Fitting a nanobody to an HNH endonuclease

The site on this HNH endonuclease from Pseudomonadota posed a mixed chemical problem. An exposed strand offered backbone hydrogen bonds, while the helices and loops around it set hydrophobic side chains beside charged ones. A binder had to cover the greasy surface without leaving polar groups cut off from both water and a partner. All structures and binding outcomes described here were computed, and none came from an experiment.

Target sequence: MLRASHAKPWAECANDAERLDAFNGFLLVANLDALFDRFLISFDDTGHLMTSPRLSAGDLQGLGIQPGMRLRWLAREHLHYLQWHRERFLLAS

Starting nanobody sequence: QVQLQESGGGLVQAGGSLRLTCALSERDDSIRYLGWFRQPPGKEREFVASLRVSDGITHYTDSVKGRFTISRDNAENTLYLQMNSLKTEDTAVYYCAALIFDRDLGYRYWKYWGQGTQVTVSS

Backbone model:
């Protein structure tokens, strides 16, 4: 069950909060949700995971990140929020 | 296996300029971003600038905007950091890095790192 708290900052940027919460939240597991909110992970335009150099290999293994992990659903309206998040992820790297 | 080699560091007075160069040993189609990081004395490594390979879009940390310029020579497989109006707080070891998409892991990360070049800005 995904946490609702990370979807709240996304809703500040959009008028479709319920739809955005569905795209933001329901493809993330709870431990990835916390990393996403801290800008330690993000996703590219194709939904593939990007990881911060601040995370060690042990951190990634402990979180159960698997080969081929990506957002299962990537619609055009989601790309704007990912771009905003990705820019902050890069700056916080 | 791509190797990154920085050069161009040194001692410079505040207000001066330096140009850092990062030579990449070979082309790698998996590279998605090229970037510069720095580690000031006694501090953690921090992001400076990045260049997205697909379209050339750049990002800069706020403390260097307007003073530093990241650029790339694709023909020479070389990344640059032009550093103008240097300040003493710019003193750090500078690292170039490449963010790749790893098809086996299925995600993107900063895989390739240079060994670093020292930049010292004296007052």
């Amino acid at each position: 069950m995904l946490r609702a708290s990370h979807a709240k900052p996304w809703a500040e940027c959009a008028n479709d909060a319920e739809r955005l919460d569905a795209f933001n939240g329901f493809l993330l597991v709870a431990n990835l949700d916390a990393l996403f909110d801290r800008f330690l992970i993000s996703f590219d335009d194709t939904g593939h995971l990007m990881t911060s150099p601040r995370l060690s290999a042990g951190d990634l293994q402990g979180l159960g990140i698997q080969p081929g992990m990506r957002l299962r659903w990537l619609a055009r309206e989601h790309l704007h929020y990912l771009q905003w998040h990705r820019e902050r992820f890069l700056l916080a790297s | 296996q791509v190797q990154l080699q920085e050069s161009g560091g040194g001692l410079v007075q505040a207000g001066g300029s330096l140009r850092l160069t990062c030579a990449l040993s070979e082309r790698d189609d998996s590279i998605r971003y090229l970037g510069w990081f720095r580690q000031p004395p006694g501090k953690e490594r921090e992001f400076v600038a990045s260049l997205r390979v697909s379209d050339g879009i750049t990002h800069y940390t706020d403390s260097v905007k307007g003073r530093f310029t990241i650029s790339r020579d694709n023909a020479e497989n070389t990344l640059y950091l032009q550093m103008n109006s240097l300040k003493t707080e710019d003193t750090a070891v500078y690292y170039c890095a490449a963010l790749i998409f790893d098809r086996d892991l299925g995600y993107r990360y900063w895989k390739y790192w240079g060994q670093g070049t020292q930049v010292t800005v004296s007052s």

Residues were numbered sequentially along each chain, without an antibody numbering scheme. In the starting model, the binder's third variable loop, CDR3, lay along the target strand, with binder Arg108 pairing its backbone with target Leu49 and Thr51. The binder's CDR1 and CDR2 faced the target helix around Leu90, and its framework met target Pro53, Arg54, Leu91 and Ser93. Each variant was made from the best binder so far, called the current lead.

Adding His59Ile to the binder was predicted to make binding much tighter. In CDR2, the histidine had rested against target Glu87 and Leu90, whereas the isoleucine lay against Glu87 and Leu91. A branched hydrocarbon probably suited this leucine-bearing helix face better than a polar ring, which is costlier to remove from water. The variant became the current lead.

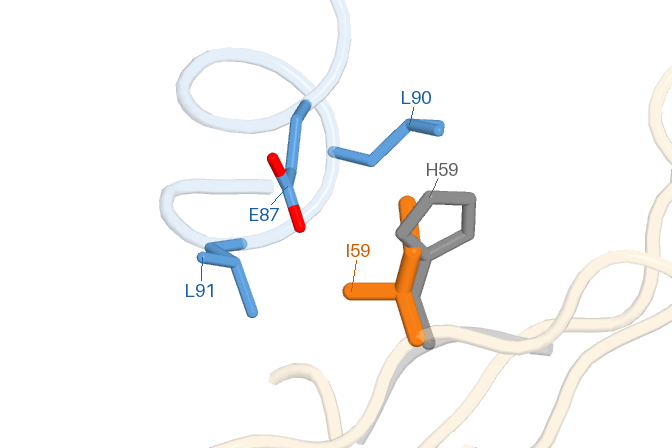
His59Ile beside target Glu87, Leu90 and Leu91, with the old side chain gray, the new one orange and target residues blue. In every panel, a dashed line is a polar contact in that particular model; only those that persist from model to model count as bonds in the text.

For Ile59Thr + Phe101Asn + Asp104Asn, the prediction was a large loss of affinity, and the lead stood. In the lead, binder Ile59 met the helix, while in CDR3 Phe101 lay against target His48 and Asp104 grazed target Pro67. The variant could not be placed reliably on the target. Making two hydrophobic side chains polar was a plausible cause, but no single substitution could be blamed.

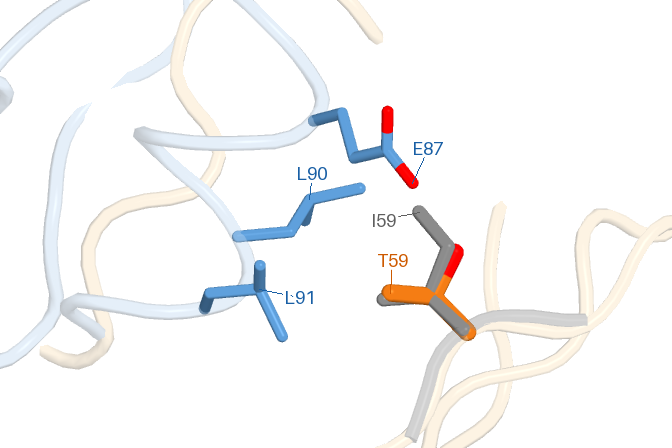
Ile59Thr, overlaid on the earlier design's pose, near target Glu87, Leu90 and Leu91.

Judged against the current lead, Gly106Asp conferred greatly diminished binding in the model and was dropped. This CDR3 glycine had only brushed target His48, Pro67, Gly68 and Met69, and with aspartate no dependable binding geometry emerged. Glycine takes little room and permits unusual backbone angles, either of which may have mattered in this version of the loop.

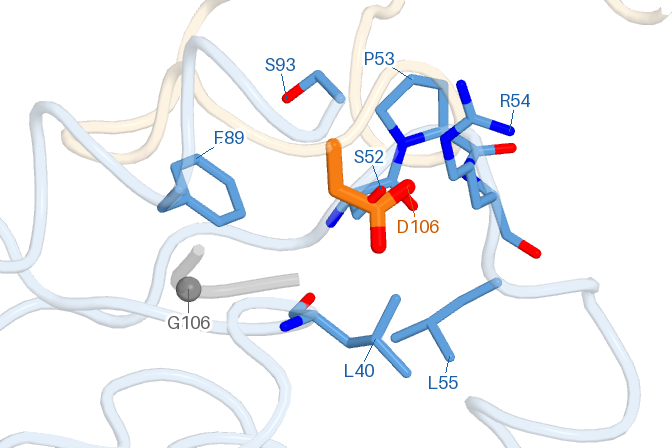
Gly106Asp, overlaid on the earlier design's pose, with target residues including Pro53, Arg54 and Phe89.

Putting Gly106Tyr into the binder was expected to make binding much weaker. The tyrosine did settle against target Gly68, so the contacts alone did not explain the loss. Fitting a large ring there may have cost the loop more than the contact repaid. The lead kept its glycine.

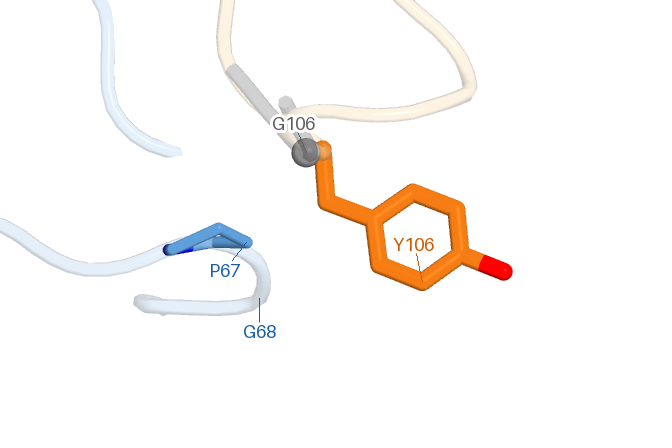
Gly106Tyr beside target Pro67 and Gly68.

With Gly106Val, computed affinity fell, though less steeply than with tyrosine. Valine also leaned on target Gly68 and was also discarded. Charged, aromatic and branched replacements had all fared worse in this lead, suggesting a preference for glycine's size or flexibility.

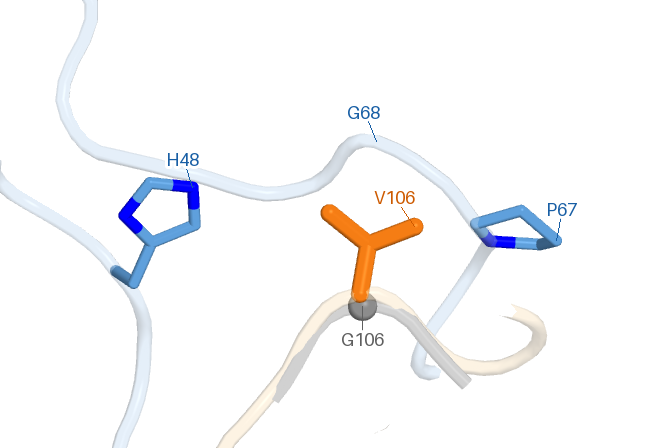
Gly106Val beside target His48, Pro67 and Gly68.

Relative to the current lead, Arg108Ala was predicted to improve binding. The CDR3 arginine had touched target Asp44, His48 and Met50 and formed a salt bridge with Asp44. Alanine preserved the Met50 contact and the backbone pairing with target Leu49 and Thr51, and added a hydrogen bond from its backbone to Thr51. Elsewhere, binder Arg32 took over the bridge to Asp44, and binder Arg45 lost its backbone hydrogen bond to target Arg54. The main chain at position 108 thus seemed more important than the charge. This variant, carrying His59Ile + Arg108Ala, became the lead.

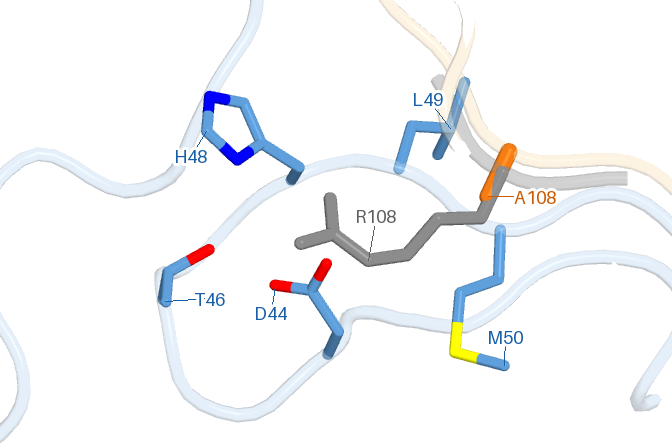
Arg108Ala among target Asp44, His48, Leu49 and Met50.

Adding Gly106Asp to this new lead was predicted to make binding weaker. This time the aspartate could be placed, lying against target Pro67 and Gly68 and hydrogen bonding to the Gly68 backbone. However, binder Leu99 lost contact with target Met50, so the local gain may have come at the expense of fit elsewhere in CDR3. The variant was set aside.

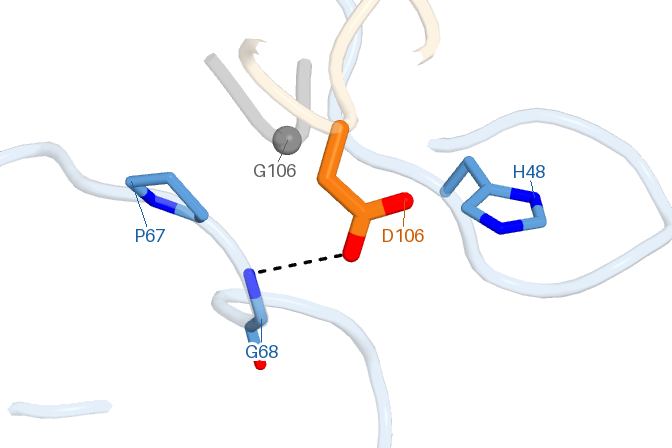
Gly106Asp beside target His48, Pro67 and Gly68.

Phe101Trp left modelled affinity about where it was and was not adopted. The larger ring rested on target His48 as phenylalanine had, while the salt bridge from binder Arg32 to target Asp44 disappeared. Extra aromatic surface brought no evident net benefit.

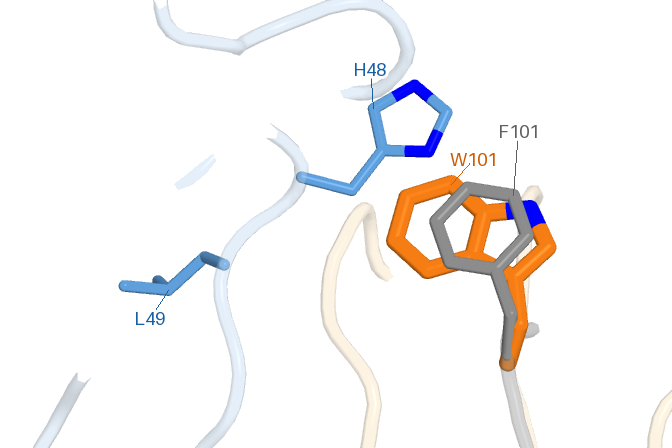
Phe101Trp beside target His48 and Leu49.

Compared with the current lead, Ala108Pro gave far poorer predicted binding and was rejected. Alanine had paired its backbone with target Leu49 and Thr51, but the proline variant had no trustworthy bound arrangement. Proline lacks an amide hydrogen and restricts the main chain, so it probably disrupted that strand pairing.

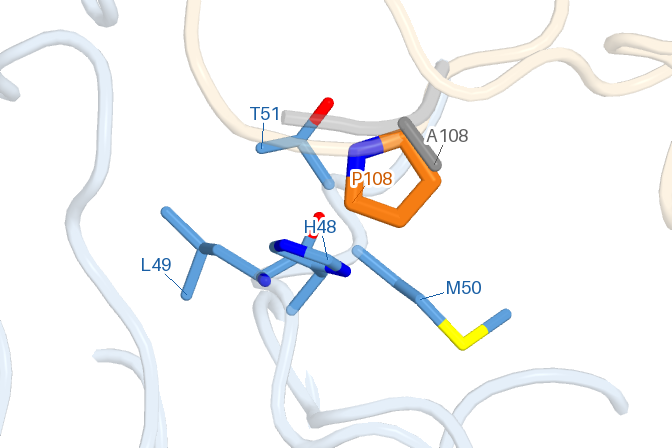
Ala108Pro, overlaid on the earlier design's pose, along target His48, Leu49, Met50 and Thr51.

Introducing Arg32Tyr + Ile59Phe + Tyr109Asn was expected to make binding much weaker, so the lead was unchanged. Beforehand, binder Arg32 had bridged to target Asp44, binder Ile59 had met target Glu87 and Leu91, and binder Tyr109 had skimmed target Thr51. The variant's position was too uncertain to assign contacts. Phenylalanine may have fitted the helix poorly, but its effect was not isolated.

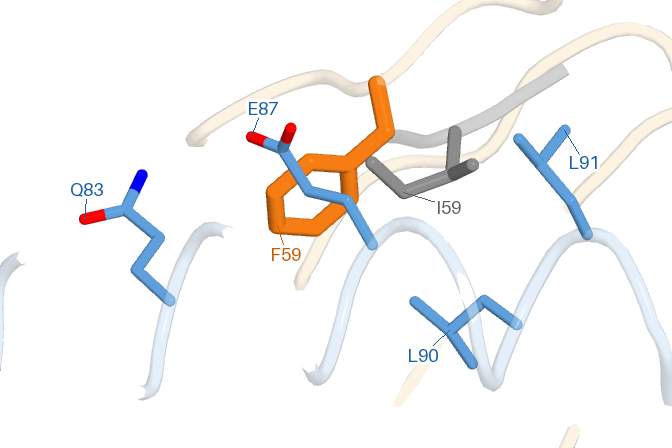
Ile59Phe near target Gln83, Glu87, Leu90 and Leu91.

As for Arg32Tyr alone, predicted affinity stayed about the same. This CDR1 position exchanged its salt bridge with target Asp44 for a hydrogen bond and packing against the same residue. Positive charge therefore looked dispensable here, and the preceding loss more likely arose from the other substitutions or from the combination. The lead retained arginine.

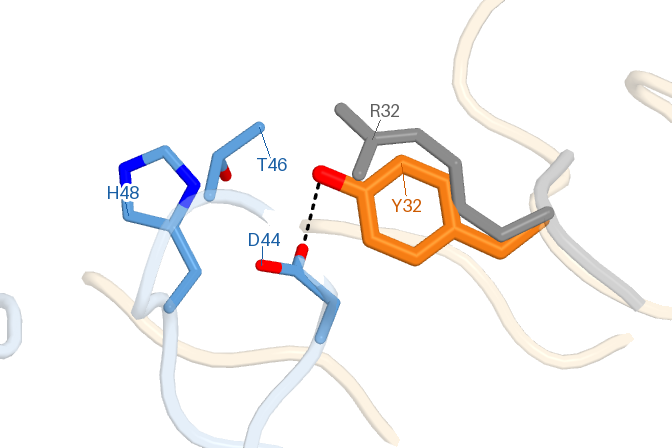
Arg32Tyr beside target Asp44, Thr46 and His48.

Judged against the current lead, Phe101Tyr conferred essentially no change in computed binding. The ring still lay on target His48, and the added hydroxyl gained no evident partner on the target. Phenylalanine stayed.

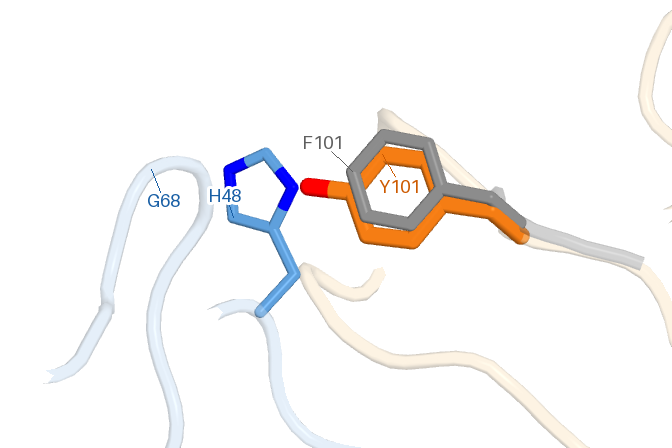
Phe101Tyr near target His48 and Gly68.

Adding Phe101Leu was predicted to make little difference to binding, and it was not carried forward. Leucine maintained the contact with target His48 without an aromatic ring. Since phenylalanine, tryptophan, tyrosine and leucine all served, this binder position seemed to accept nonpolar bulk in several shapes.

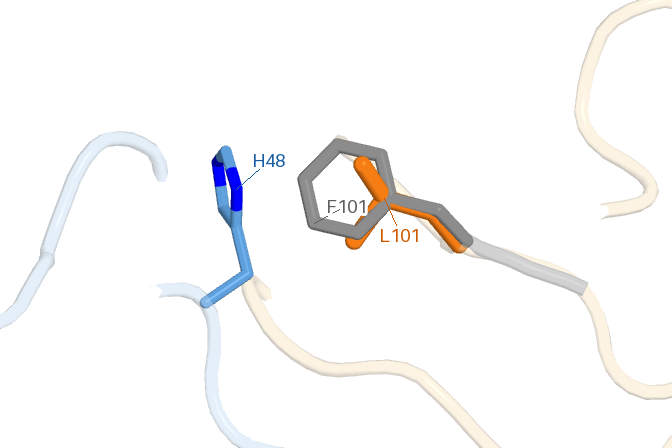
Phe101Leu beside target His48.

For Tyr33Ser + Tyr107Leu + Tyr109Asn, modelled affinity dropped sharply, and the lead held. Binder Tyr33 in CDR1 had covered target Met50 and Leu90 and hydrogen bonded to target Arg86, whereas serine made no lasting contact. Binder Tyr107 in CDR3 had spanned target Leu49, Thr51, Leu60 and Ile65, but leucine reached only Leu49. Position 109 remained at the fringe of target Thr51.

The binder's Leu99 and Ala108 also lost their packing on target Met50, and its Arg32 lost the salt bridge, although its Arg45 regained the bond to target Arg54. Uncovering so much hydrophobic surface probably explained the decline, though each substitution's share was unknown.

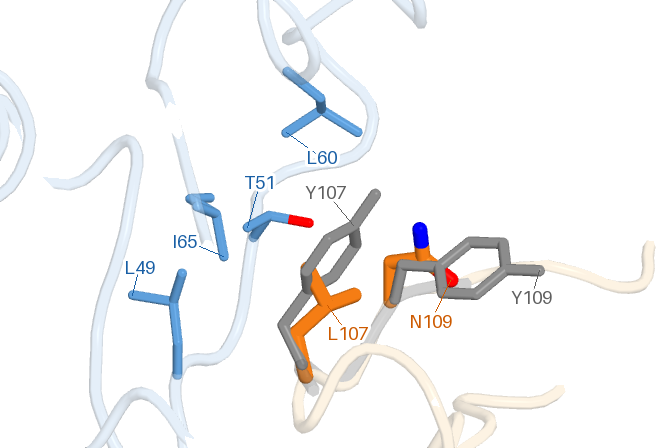
Tyr107Leu + Tyr109Asn near target Leu49, Thr51, Leu60 and Ile65.

Set against the current lead, Tyr107Glu diminished predicted binding and was not kept. Of the tyrosine's contacts, glutamate retained only target Leu49. Binder Arg32, Tyr33 and Ala108 respectively lost the bridge to target Asp44, the packing on Met50 and the added hydrogen bond to Thr51. New backbone hydrogen bonds from binder Arg45 and Leu105 to target Arg54 and Gly68 apparently did not compensate. A carboxylate was presumably a poor replacement for a broad ring on this largely nonpolar patch.

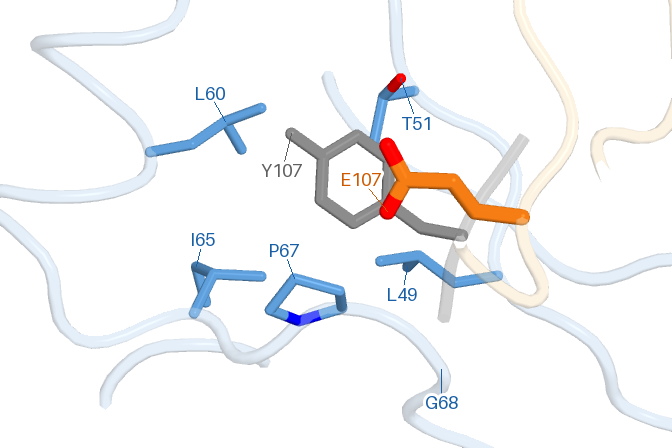
Tyr107Glu with target residues including Leu49, Thr51, Leu60 and Ile65.

Adding Leu105Trp + Gly106Asp + Ala108Tyr to the binder was predicted to make binding tighter. Where leucine had only grazed target Gln66 and Pro67, tryptophan lay across Ile65, Gln66 and Pro67. The aspartate hydrogen bonded to the backbone of target Gly68. The tyrosine preserved the strand pairing and the contact with target Met50, while adding packing and a hydrogen bond to target Asp44.

Elsewhere, binder Arg45 regained its bond to target Arg54, and binder Trp113 met target Pro53. The binder gave up the Arg32 salt bridge and the contacts of its Leu99 and Tyr107 with target Met50 and Leu60, respectively. Gly106Asp had been unfavorable alone, so the new aromatic residues may have outweighed its cost or altered its surroundings. All three substitutions passed into the lead, with none individually proven responsible.

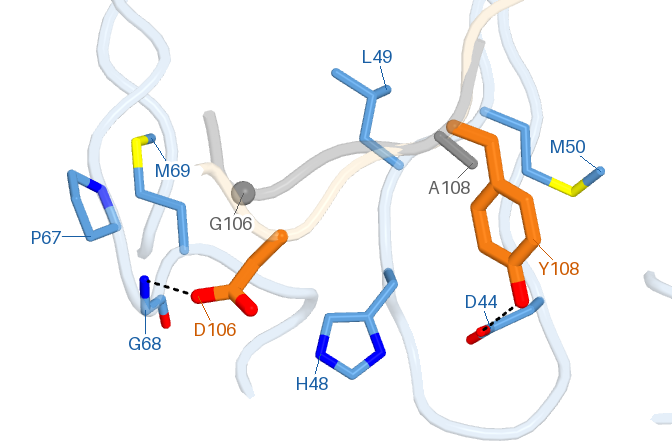
Ala108Tyr + Gly106Asp with target residues including Asp44, Met50, Pro67 and Gly68.

With Tyr33Phe + Trp105Tyr + Tyr107Leu, computed affinity weakened, and the lead remained. Binder Phe33 still touched target Leu90, but binder Tyr105 held only target Ile65, releasing Gln66 and Pro67. Binder Leu107 kept target Leu49 and Ile65 while losing Thr51, and binder Asp106 gained packing against target Gly68. The smaller CDR3 side chains seemed the likeliest cause, although an effect of the missing hydroxyl at position 33 could not be excluded.

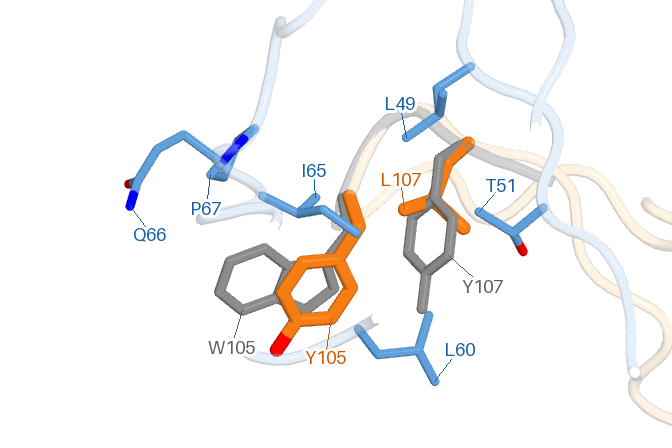
Trp105Tyr + Tyr107Leu with target residues including Leu49, Thr51, Ile65, Gln66 and Pro67.

The best design overall carried His59Ile + Leu105Trp + Gly106Asp + Arg108Tyr relative to the start. It was predicted to bind far better than the starting nanobody, and its interface was modelled with confidence.

Final nanobody sequence: QVQLQESGGGLVQAGGSLRLTCALSERDDSIRYLGWFRQPPGKEREFVASLRVSDGITIYTDSVKGRFTISRDNAENTLYLQMNSLKTEDTAVYYCAALIFDRDWDYYYWKYWGQGTQVTVSS

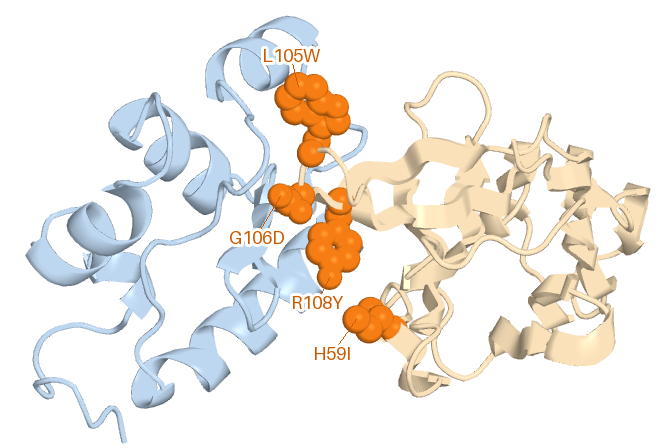
The whole final complex, with the target pale blue, the binder pale orange and side chains that differ from the start as orange spheres.

The predictions favored a binder whose backbone at position 108 paired with target Leu49 and Thr51. Alanine served there, as did tyrosine, which also reached target Asp44. Around that anchor, they favored isoleucine at binder position 59 against the helix, tyrosine at 107 over target Leu49, Thr51 and Ile65, and, on evidence from combined substitutions only, tryptophan at 105 and an aromatic ring at 33. Binder position 101 accepted various large, mostly nonpolar side chains, and position 32 took arginine or tyrosine. The binder's Phe37, Phe47, Trp110 and Trp113 supplied further packing, and its Glu44 and Arg45 held target Arg54, although none of these was varied.

The predictions disfavored proline at binder position 108, glutamate at 107, and combinations that shrank the hydrophobic contact residues or made them polar. They also disfavored every replacement of binder Gly106 tried on its own, with aspartate appearing in an improved design only alongside Trp105 and Tyr108.